# Designing a minibinder against KdgR

The target was the transcriptional regulator KdgR from Planctomycetaceae, and the starting design was a 65-residue minibinder. All structures and effects described here are a model's predictions, plausible but untested by experiment.

Target: MASTTNKTASKSAGGNDARSYSVPAVDKALDVLELLGDAPRGMSLTGIADALGRTKQELFRVLVCLHERGYLVRDEGQFYHLSTKLFEIGSRHPSTQTLVARAMPHMERLTGQLGESCHLTMVVQKRMLVVARIEADSDVVLTVRVGASFPLHTRTSGLVGLAYQSDHRRQEYWNQTDETPETIAACEERLASIREQGHAVADSATVIGARDCATPILGSGSSLLGVLCVSYVQRVGDPVERPDIIEAVVESARAISAEYGPVPAGDEADLVIHD

Starting design: MKLSDLFILRIRFYLSEDDPNRYVTVTVERKGDDVIIKYRPSNGNPPSEEEIEQAIAYALSLISR

Predicted complex (target, then binder):
């Protein structure tokens, strides 16, 4: 029987001018919510304090507040869990609802056609966010956790997301990273290639013998709505290149784009998310 | 940045060439430096501990370092 290893989170403090605008109680509350998002069995006050590097005294009133406001529930073992409150609030995000609703039938068809899982991501606050997935029914399944978030330049779908950002937004992105100028230049060449070919394929960083194929979903004016990705295993007898997967993913992304149609009677401003 | 928070690997590991209903499903998640492993035998005749260990070892062999 394999065992799991629990690891106390180690937070590296980043010092910058943004700290001068800190509201400590809000920071603590948000840290608690985010921590509990990764703790499906919940956590005790002591466990939360240890994970965040804070005292129980600092956190007690924050936890009481979050519980009283309905963000946490407390079980009989004195463990705190997320309630459904964040889901209720988040489900009202209109551009995500629209993209997922329009994409889902095409994603189901894509997975049914290929026998491979697919997932849908959006660029949010300089990160990729997984907003939907369809899991294949096969003996080997690569899938993703909905709600997972990652830096743009670290995954295939993120590279596509970054490739379709403006020059200004890409510069802002790089400025908040610790990447060397040499790494940035190499990545920018790859981003240009992605823009030229309209998709990206790369070996999985996680699973040996697996690959990811990602393509942008574009709206009017070539604005990026999201990124569609298929994760697949290279099986014995498969051709080295998989133009069938690339074509299917690109076609599906175009079909999703078509759900938006021409500029609607309401203008595009009703759908813009402020930075 | 943690590499593994995105992917979940699920593998159906067949225990017999002759019985497609006898298998162990192994699920592997990497979360930061941690690897979480779950397994679920198929219904019916339970696998031995050795068969479960083989299924888990195979699943882990597919994970990049």
């Amino acid at each position: 029987m394999a065992s799991t290893t629990n690891k106390t989170a180690s937070k590296s403090a980043g010092g910058n001018d943004a700290r001068s605008y800190s509201v400590p109680a809000v920071d603590k509350a948000l840290d608690v919510l985010e921590l509990l998002g990764d703790a499906p069995r919940g956590m005790s006050l002591t466990g939360i304090a240890d994970a965040l590097g804070r005292t129980k005294q600092e956190l007690f009133r924050v936890l009481v507040c979050l519980h009283e406001r309905g963000y946490l529930v407390r079980d009989e073992g004195q463990f705190y869990h997320l309630s459904t409150k964040l889901f209720e609030i988040g489900s009202r995000h209109p551009s995500t609802q629209t993209l997922v609703a329009r994409a889902m039938p095409h994603m189901e068809r894509l997975t049914g056609q290929l026998g491979e899982s697919c997932h849908l991501t959006m660029v949010v606050q300089k990160r990729m966010l997984v907003v939907a997935r369809i899991e294949a029914d096969s003996d080997v399944v690569l899938t993703v956790r909905v709600g997972a978030s990652f830096p743009l330049h670290t995954r295939t779908s993120g590279l596509v997301g970054l490739a379709y950002q403006s020059d200004h937004r890409r510069q802002e992105y790089w400025n908040q990273t610790d990447e060397t100028p040499e790494t940035i230049a190499a990545c920018e060449e790859r981003l240009a290639s992605i823009r030229e070919q309209g998709h990206a394929v790369a070996d999985s960083a996680t699973v040996i013998g697996a690959r990811d194929c990602a393509t942008p979903i574009l709206g009017s004016g070539s604005s990026l709505l999201g990124v569609l990705c298929v994760s697949y295993v290279q099986r014995v007898g498969d051709p080295v290149e998989r133009p069938d997967i690339i074509e299917a993913v690109v076609e599906s992304a175009r079909a999703i784009s078509a759900e938006y149609g021409p500029v609607p009677a309401g203008d595009e401003a009703d759908l813009v998310i402020h930075d | 940045m943690k590499l593994s928070d995105l992917f979940i690997l699920r593998i159906r590991f067949y225990l017999s060439e002759d019985d497609p209903n006898r298998y162990v499903t192994v699920t592997v998640e990497r979360k930061g430096d941690d690897v979480i492993i779950k397994y679920r035998p198929s219904n019916g005749n339970p696998p031995s501990e050795e068969e479960i260990e083989q299924a888990i070892a195979y699943a882990l062999s597919l994970i990049s370092r």

The binder's first strand lay along the target's D139–R145 stretch, paired through the backbones of binder L6, I8, R10 and R12. Binder R10, R12 and E29 formed salt bridges with target E135, D139 and R145, respectively. Near the binder's C-terminus, L62 and S64 made backbone hydrogen bonds to the target loop carrying I208 and T206.

Each step mutated the reference, meaning the best design so far, and was compared with it.

## D5W and R12Y

This pair was predicted to be damaging, and the model could not place the variant reliably. Binder loop residue D5 had hydrogen-bonded through its backbone to target R145. Tyrosine cannot reproduce R12's salt bridge to target D139, a possible cause, although the bulky tryptophan could also have contributed.

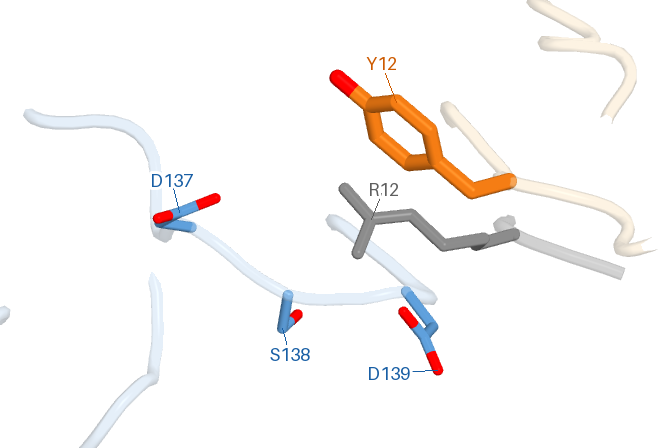
R12Y beside target D137, S138 and D139, with the old side chain gray, the new one orange and the target blue. In every panel, a dashed line is a polar contact in that particular model; a bond that most other predictions lack is treated as absent in the text.

## I63F

I63F was predicted to be tolerated. In the binder's tail, isoleucine had only grazed target T206–I208, whereas phenylalanine rested against T206. The added contact brought no clear benefit, so I63 stayed.

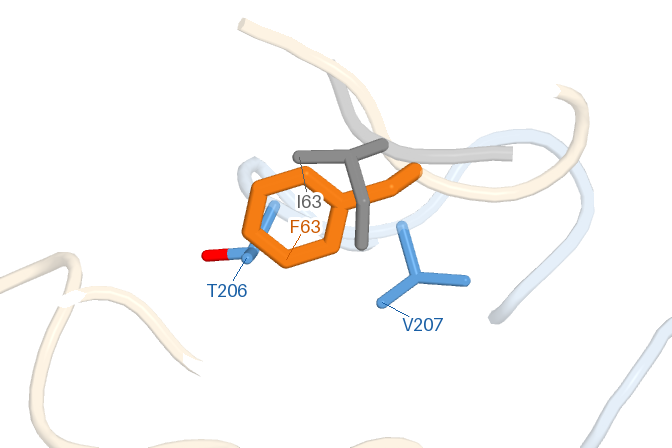
I63F with target T206 and V207.

## E29M, I37M and L62I

Predicted affinity was far lower, with no dependable binding pose. Methionine removed the charge that paired E29, on the second strand, with target R145. Branching close to the backbone makes isoleucine less suited to helices, which might have disturbed L62's hydrogen bond to target I208. Binder I37 had no lasting target contact.

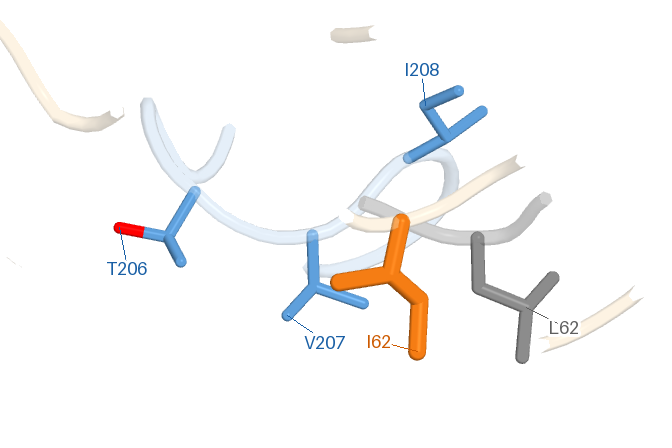
L62I overlaid on the earlier pose, near target T206–I208.

## R12Y and S64W

Together these lowered predicted affinity and left the pose uncertain. Binder R12 again lost the charge that suited target D139, while a large ring replaced the small serine bonded to target T206. R12Y was never tried alone, so its responsibility remained an inference.

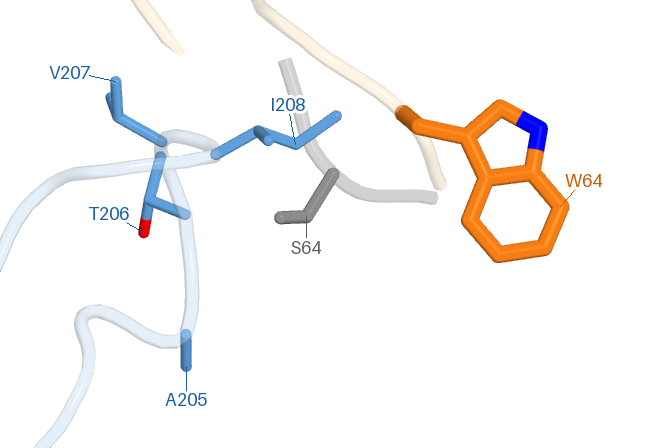
S64W superimposed on the earlier pose, beside target A205–I208.

## M1G

Trimming the first residue to glycine was predicted to be tolerated. Methionine had made no persistent contact, and glycine only brushed target D38 and R127. The pose shifted: binder F7 gained target V207, but L6 and F7 left target V144, and R12 lost its salt bridge. M1 was retained.

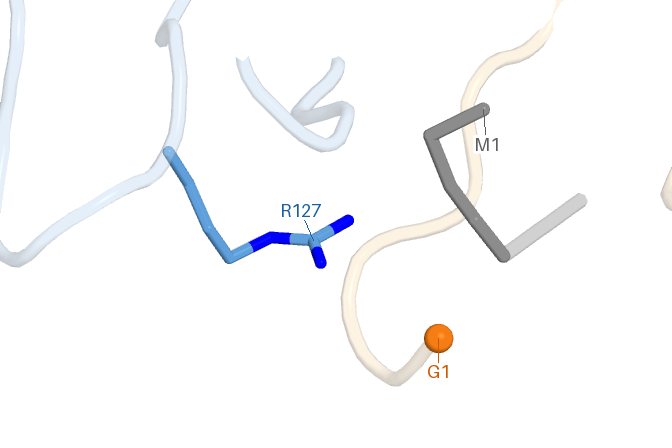
M1G near target R127, with the old binder overlaid on the new pose.

## L9Q and I11L

These first-strand mutations were predicted to be severely damaging, and no reliable pose emerged. Binder L9 had lightly touched target V140, V141 and V207, and I11 had skimmed D139. Such faint contacts hardly explain the result; a polar glutamine or reshaped side chain may have unsettled the strand itself.

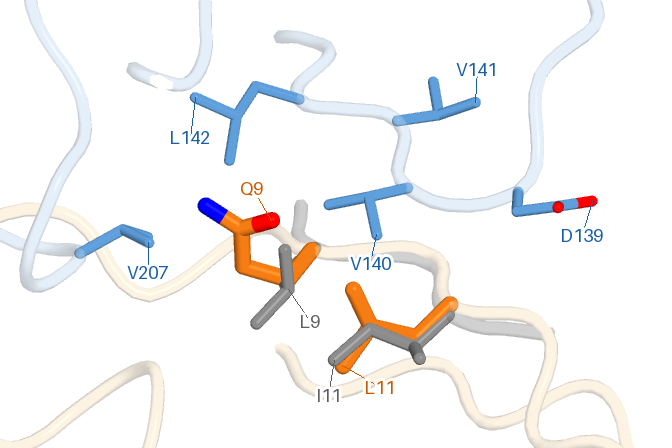
L9Q and I11L laid onto the earlier pose, with target D139–L142 and V207.

## L3G

Predicted affinity was essentially unchanged. The binder's N-terminal loop lost a glancing contact with target T206, and the pose moved, separating binder D5 and L6 from their hydrogen bonds to target R145, and L6 from V144. The mutation was not kept.

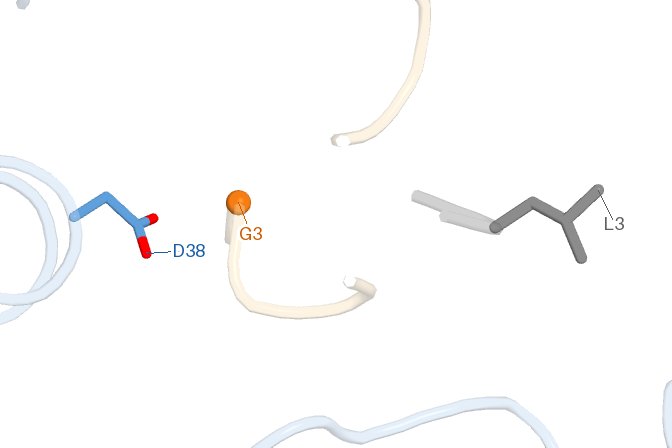
L3G near target D38, with the old binder laid onto the new pose.

## E29D, K31L and D33H

The combination was predicted to be damaging, with an unresolved pose. Aspartate preserved binder E29's charge but shortened its reach toward target R145. Leucine could not supply K31's side-chain hydrogen bond to the target D38 backbone. Either might have mattered, whereas binder D33 had no regular target partner.

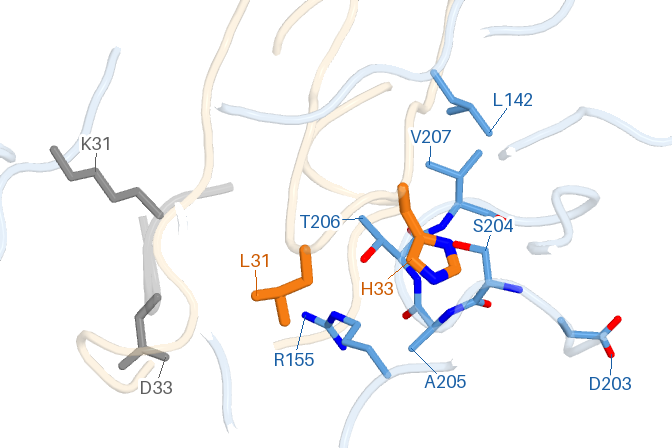
D33H and K31L overlaid on the earlier pose, with target L142, R155 and D203–V207.

## R10M

On its own, R10M lowered predicted affinity and gave no trustworthy pose. Binder R10 had lain against target V141 and E135, forming a salt bridge with the latter. Methionine is similarly long but neutral, suggesting that this reference relied on the charge.

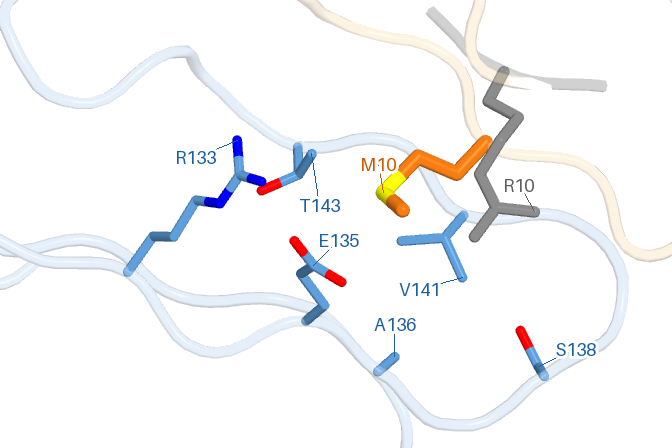
R10M among target R133, E135, A136, S138, V141 and T143.

## F7K and I8L

Predicted affinity fell sharply, and the variant could not be positioned with confidence. Binder F7 had contacted target V144 and T206, and I8 had lain against T143 and R145. Lysine brought positive charge near the target's arginines, while leucine favors strands less than isoleucine does. Either could have weakened the pairing.

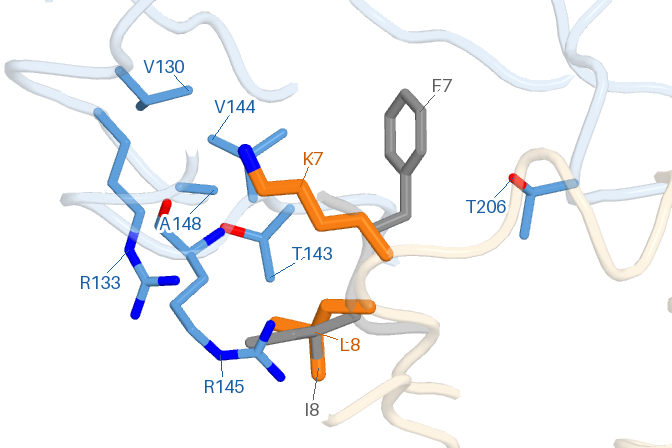
F7K and I8L superimposed on the earlier pose, with target T143–R145 and T206.

## I8M and E53R

This pair was predicted to be damaging and yielded no settled pose. Flexible methionine may have fitted target T143 and R145 less well than branched I8. Binder E53, in the helix, had no sustained target contact, but reversing its charge could have acted indirectly.

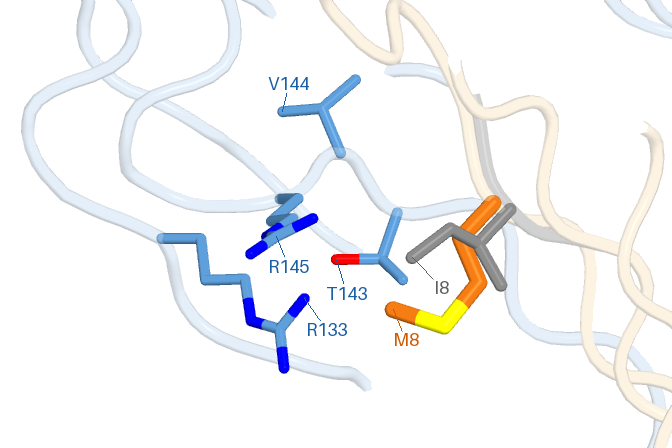
I8M beside target R133 and T143–R145.

## I11H and D34Y

Predicted affinity was lower, and the binding mode was unclear. Binder I11 had only skimmed target D139, and D34, on the third strand, had no consistent contact. The interface offered little explanation, though polar histidine may have suited the first strand poorly.

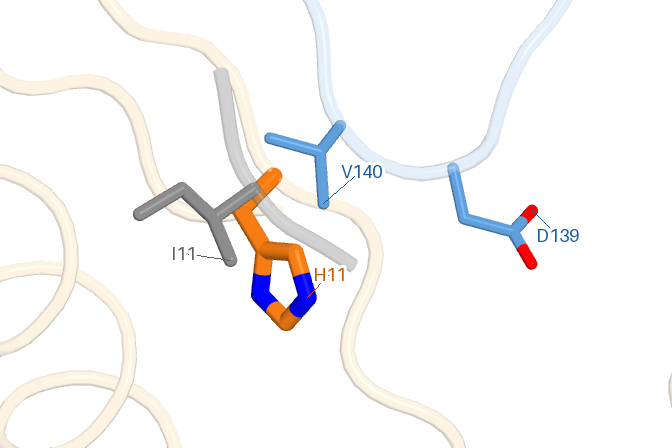
I11H near target D139 and V140.

## L6G, F7E and L62F

These mutations were predicted to be strongly advantageous, and the variant became the reference. Binder G6 gave up leucine's packing against target V144, F150 and R155 but kept the backbone bond to R145. E7 left target V144 and hydrogen-bonded to T206, while F62 reached hydrophobic V140 and stayed bonded to I208. Binder R12 added a salt bridge to target D137, and D5 lost its bond to R145.

The new polar and aromatic contacts may have outweighed the lost packing, but no mutation could be credited individually.

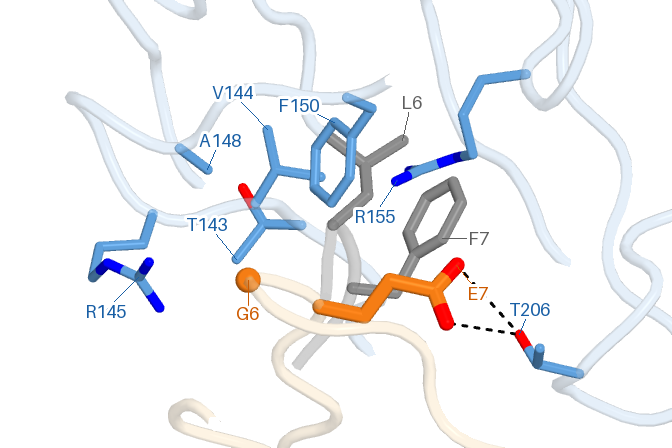
L6G and F7E with target T143–R145, F150, R155 and T206.

## E7Q and K31D

The pair was predicted to be tolerated and was not adopted. Binder Q7 preserved the hydrogen bond to target T206 but lost the packing there. K31 had by now only grazed target P40 and R145; aspartate formed a salt bridge with R145 but pressed against negatively charged D38. Attraction and repulsion may have cancelled.

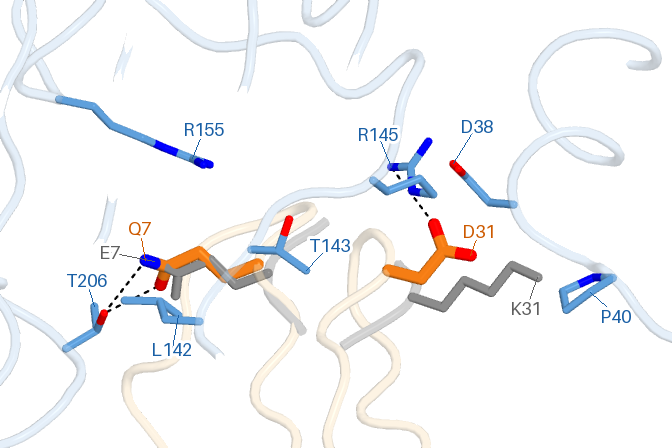
E7Q and K31D with target D38, P40, R145 and T206.

## K2S and R10M

Predicted affinity held level, leaving the reference unchanged. Binder position 2 merely brushed target T206 with either side chain. M10 lost the salt bridge to target E135, the hydrogen bond to A136 and the packing on V141, but leaned against E135 and kept its backbone pairing with V141. R10M had been damaging earlier, so perhaps the improved interface depended less on this charge, although K2S complicated the comparison.

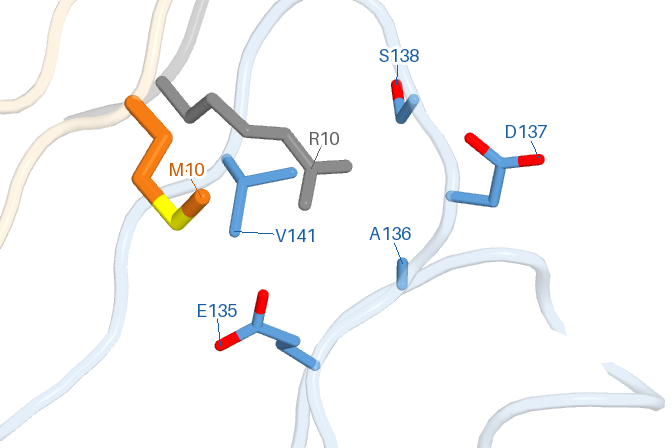
R10M with target E135–S138 and V141.

## S64K

Predicted affinity rose with S64K, which was carried forward. Serine had engaged only target T206. Lysine kept the backbone pairing there, lay along A205–I208 and hydrogen-bonded to the S204 backbone, while binder K2 settled against T206. Lysine's length probably helped, offering a hydrocarbon stem for packing and an amino group for a more distant carbonyl.

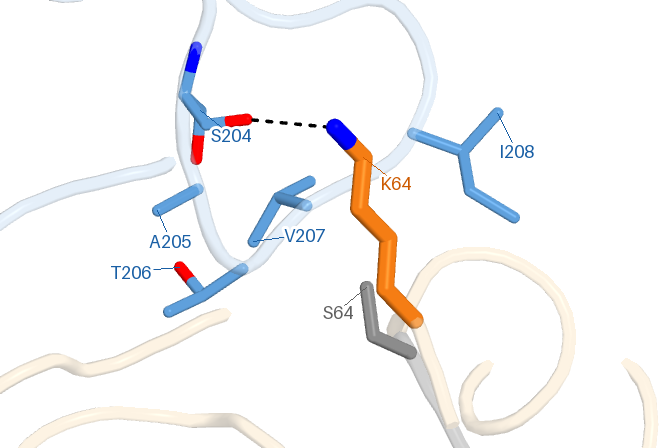
S64K along target S204–I208.

## S4L and K31F

This pair was predicted to be advantageous and entered the reference. Binder L4 packed against target R155 and T206, which serine had scarcely reached. F31 turned faint contacts with target D38 and P40 into packing that also included R145, and binder R30 gained a backbone hydrogen bond to R145. Both larger nonpolar side chains plausibly covered more surface, including the hydrocarbon portions of the arginines.

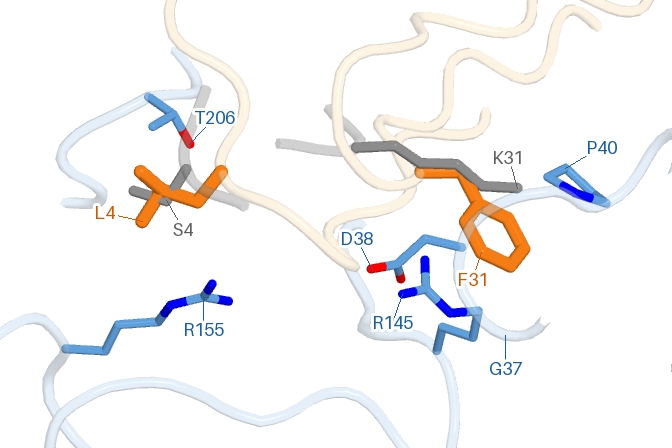
K31F and S4L with target G37, D38, P40, R145, R155 and T206.

## I11V and R30Q

Predicted affinity was higher, and both mutations were kept. Binder V11 preserved isoleucine's branching and its contact with target V140, and Q30 retained the backbone bond to R145. Binder E7 shifted its packing from target T206 to L142, I36 gained P40, and K64 left A205. The mutated residues' own contacts did not explain the gain, though removing a positive charge near target R145 may have helped.

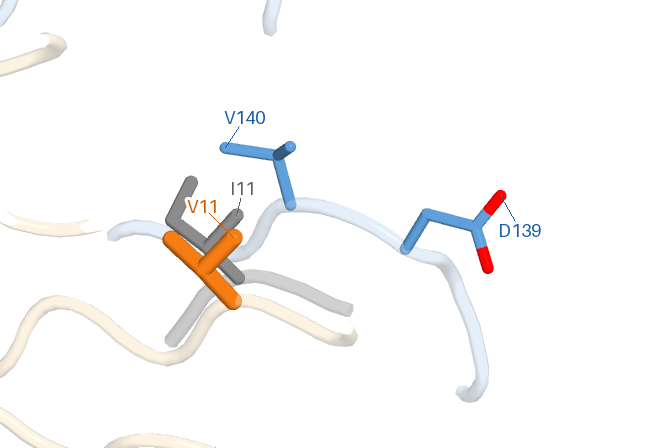
I11V beside target D139 and V140.

## The final design

The best design combined S4L, L6G, F7E, I11V, R30Q, K31F, L62F and S64K. Its predicted affinity was far higher than at the start, and its interface was modelled with confidence.

Final design: MKLLDGEILRVRFYLSEDDPNRYVTVTVEQFGDDVIIKYRPSNGNPPSEEEIEQAIAYALSFIKR

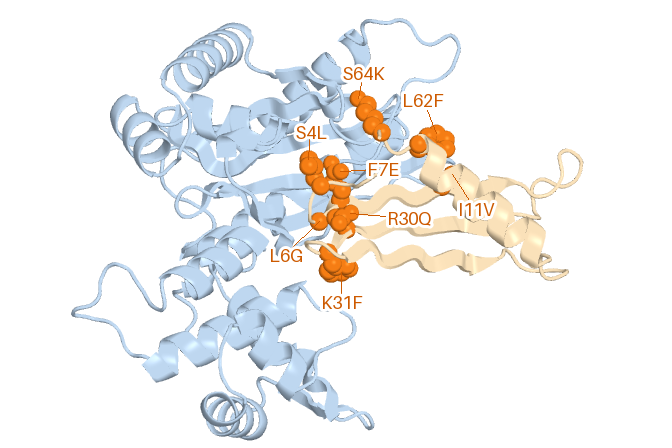
The final complex, with the target pale blue, the binder pale orange and side chains differing from the start as orange spheres.

## What the predictions favor against KdgR

The predictions favored a strand paired with target D139–R145 through binder positions 6, 8, 10 and 12. Branched side chains suited binder positions 8 and 11, and glycine sufficed at 6. Binder R12 complemented target D137 and D139, E29 complemented R145, and R10 met E135, though its charge appeared dispensable in one improved design.

Around this strand, the favored binder had a hydrogen-bonding side chain at 7 for target T206 and nonpolar bulk from L4, F31 and F62 against target R155, P40 and V140, respectively. Binder K64 along the target's S204–I208 loop was the only gain isolated to one mutation.

The predictions discouraged tyrosine at binder position 12, lysine at 7, glutamine at 9, replacing I8, and shortening or neutralizing E29. Each was tried only alongside other mutations, so these cautions remain tentative.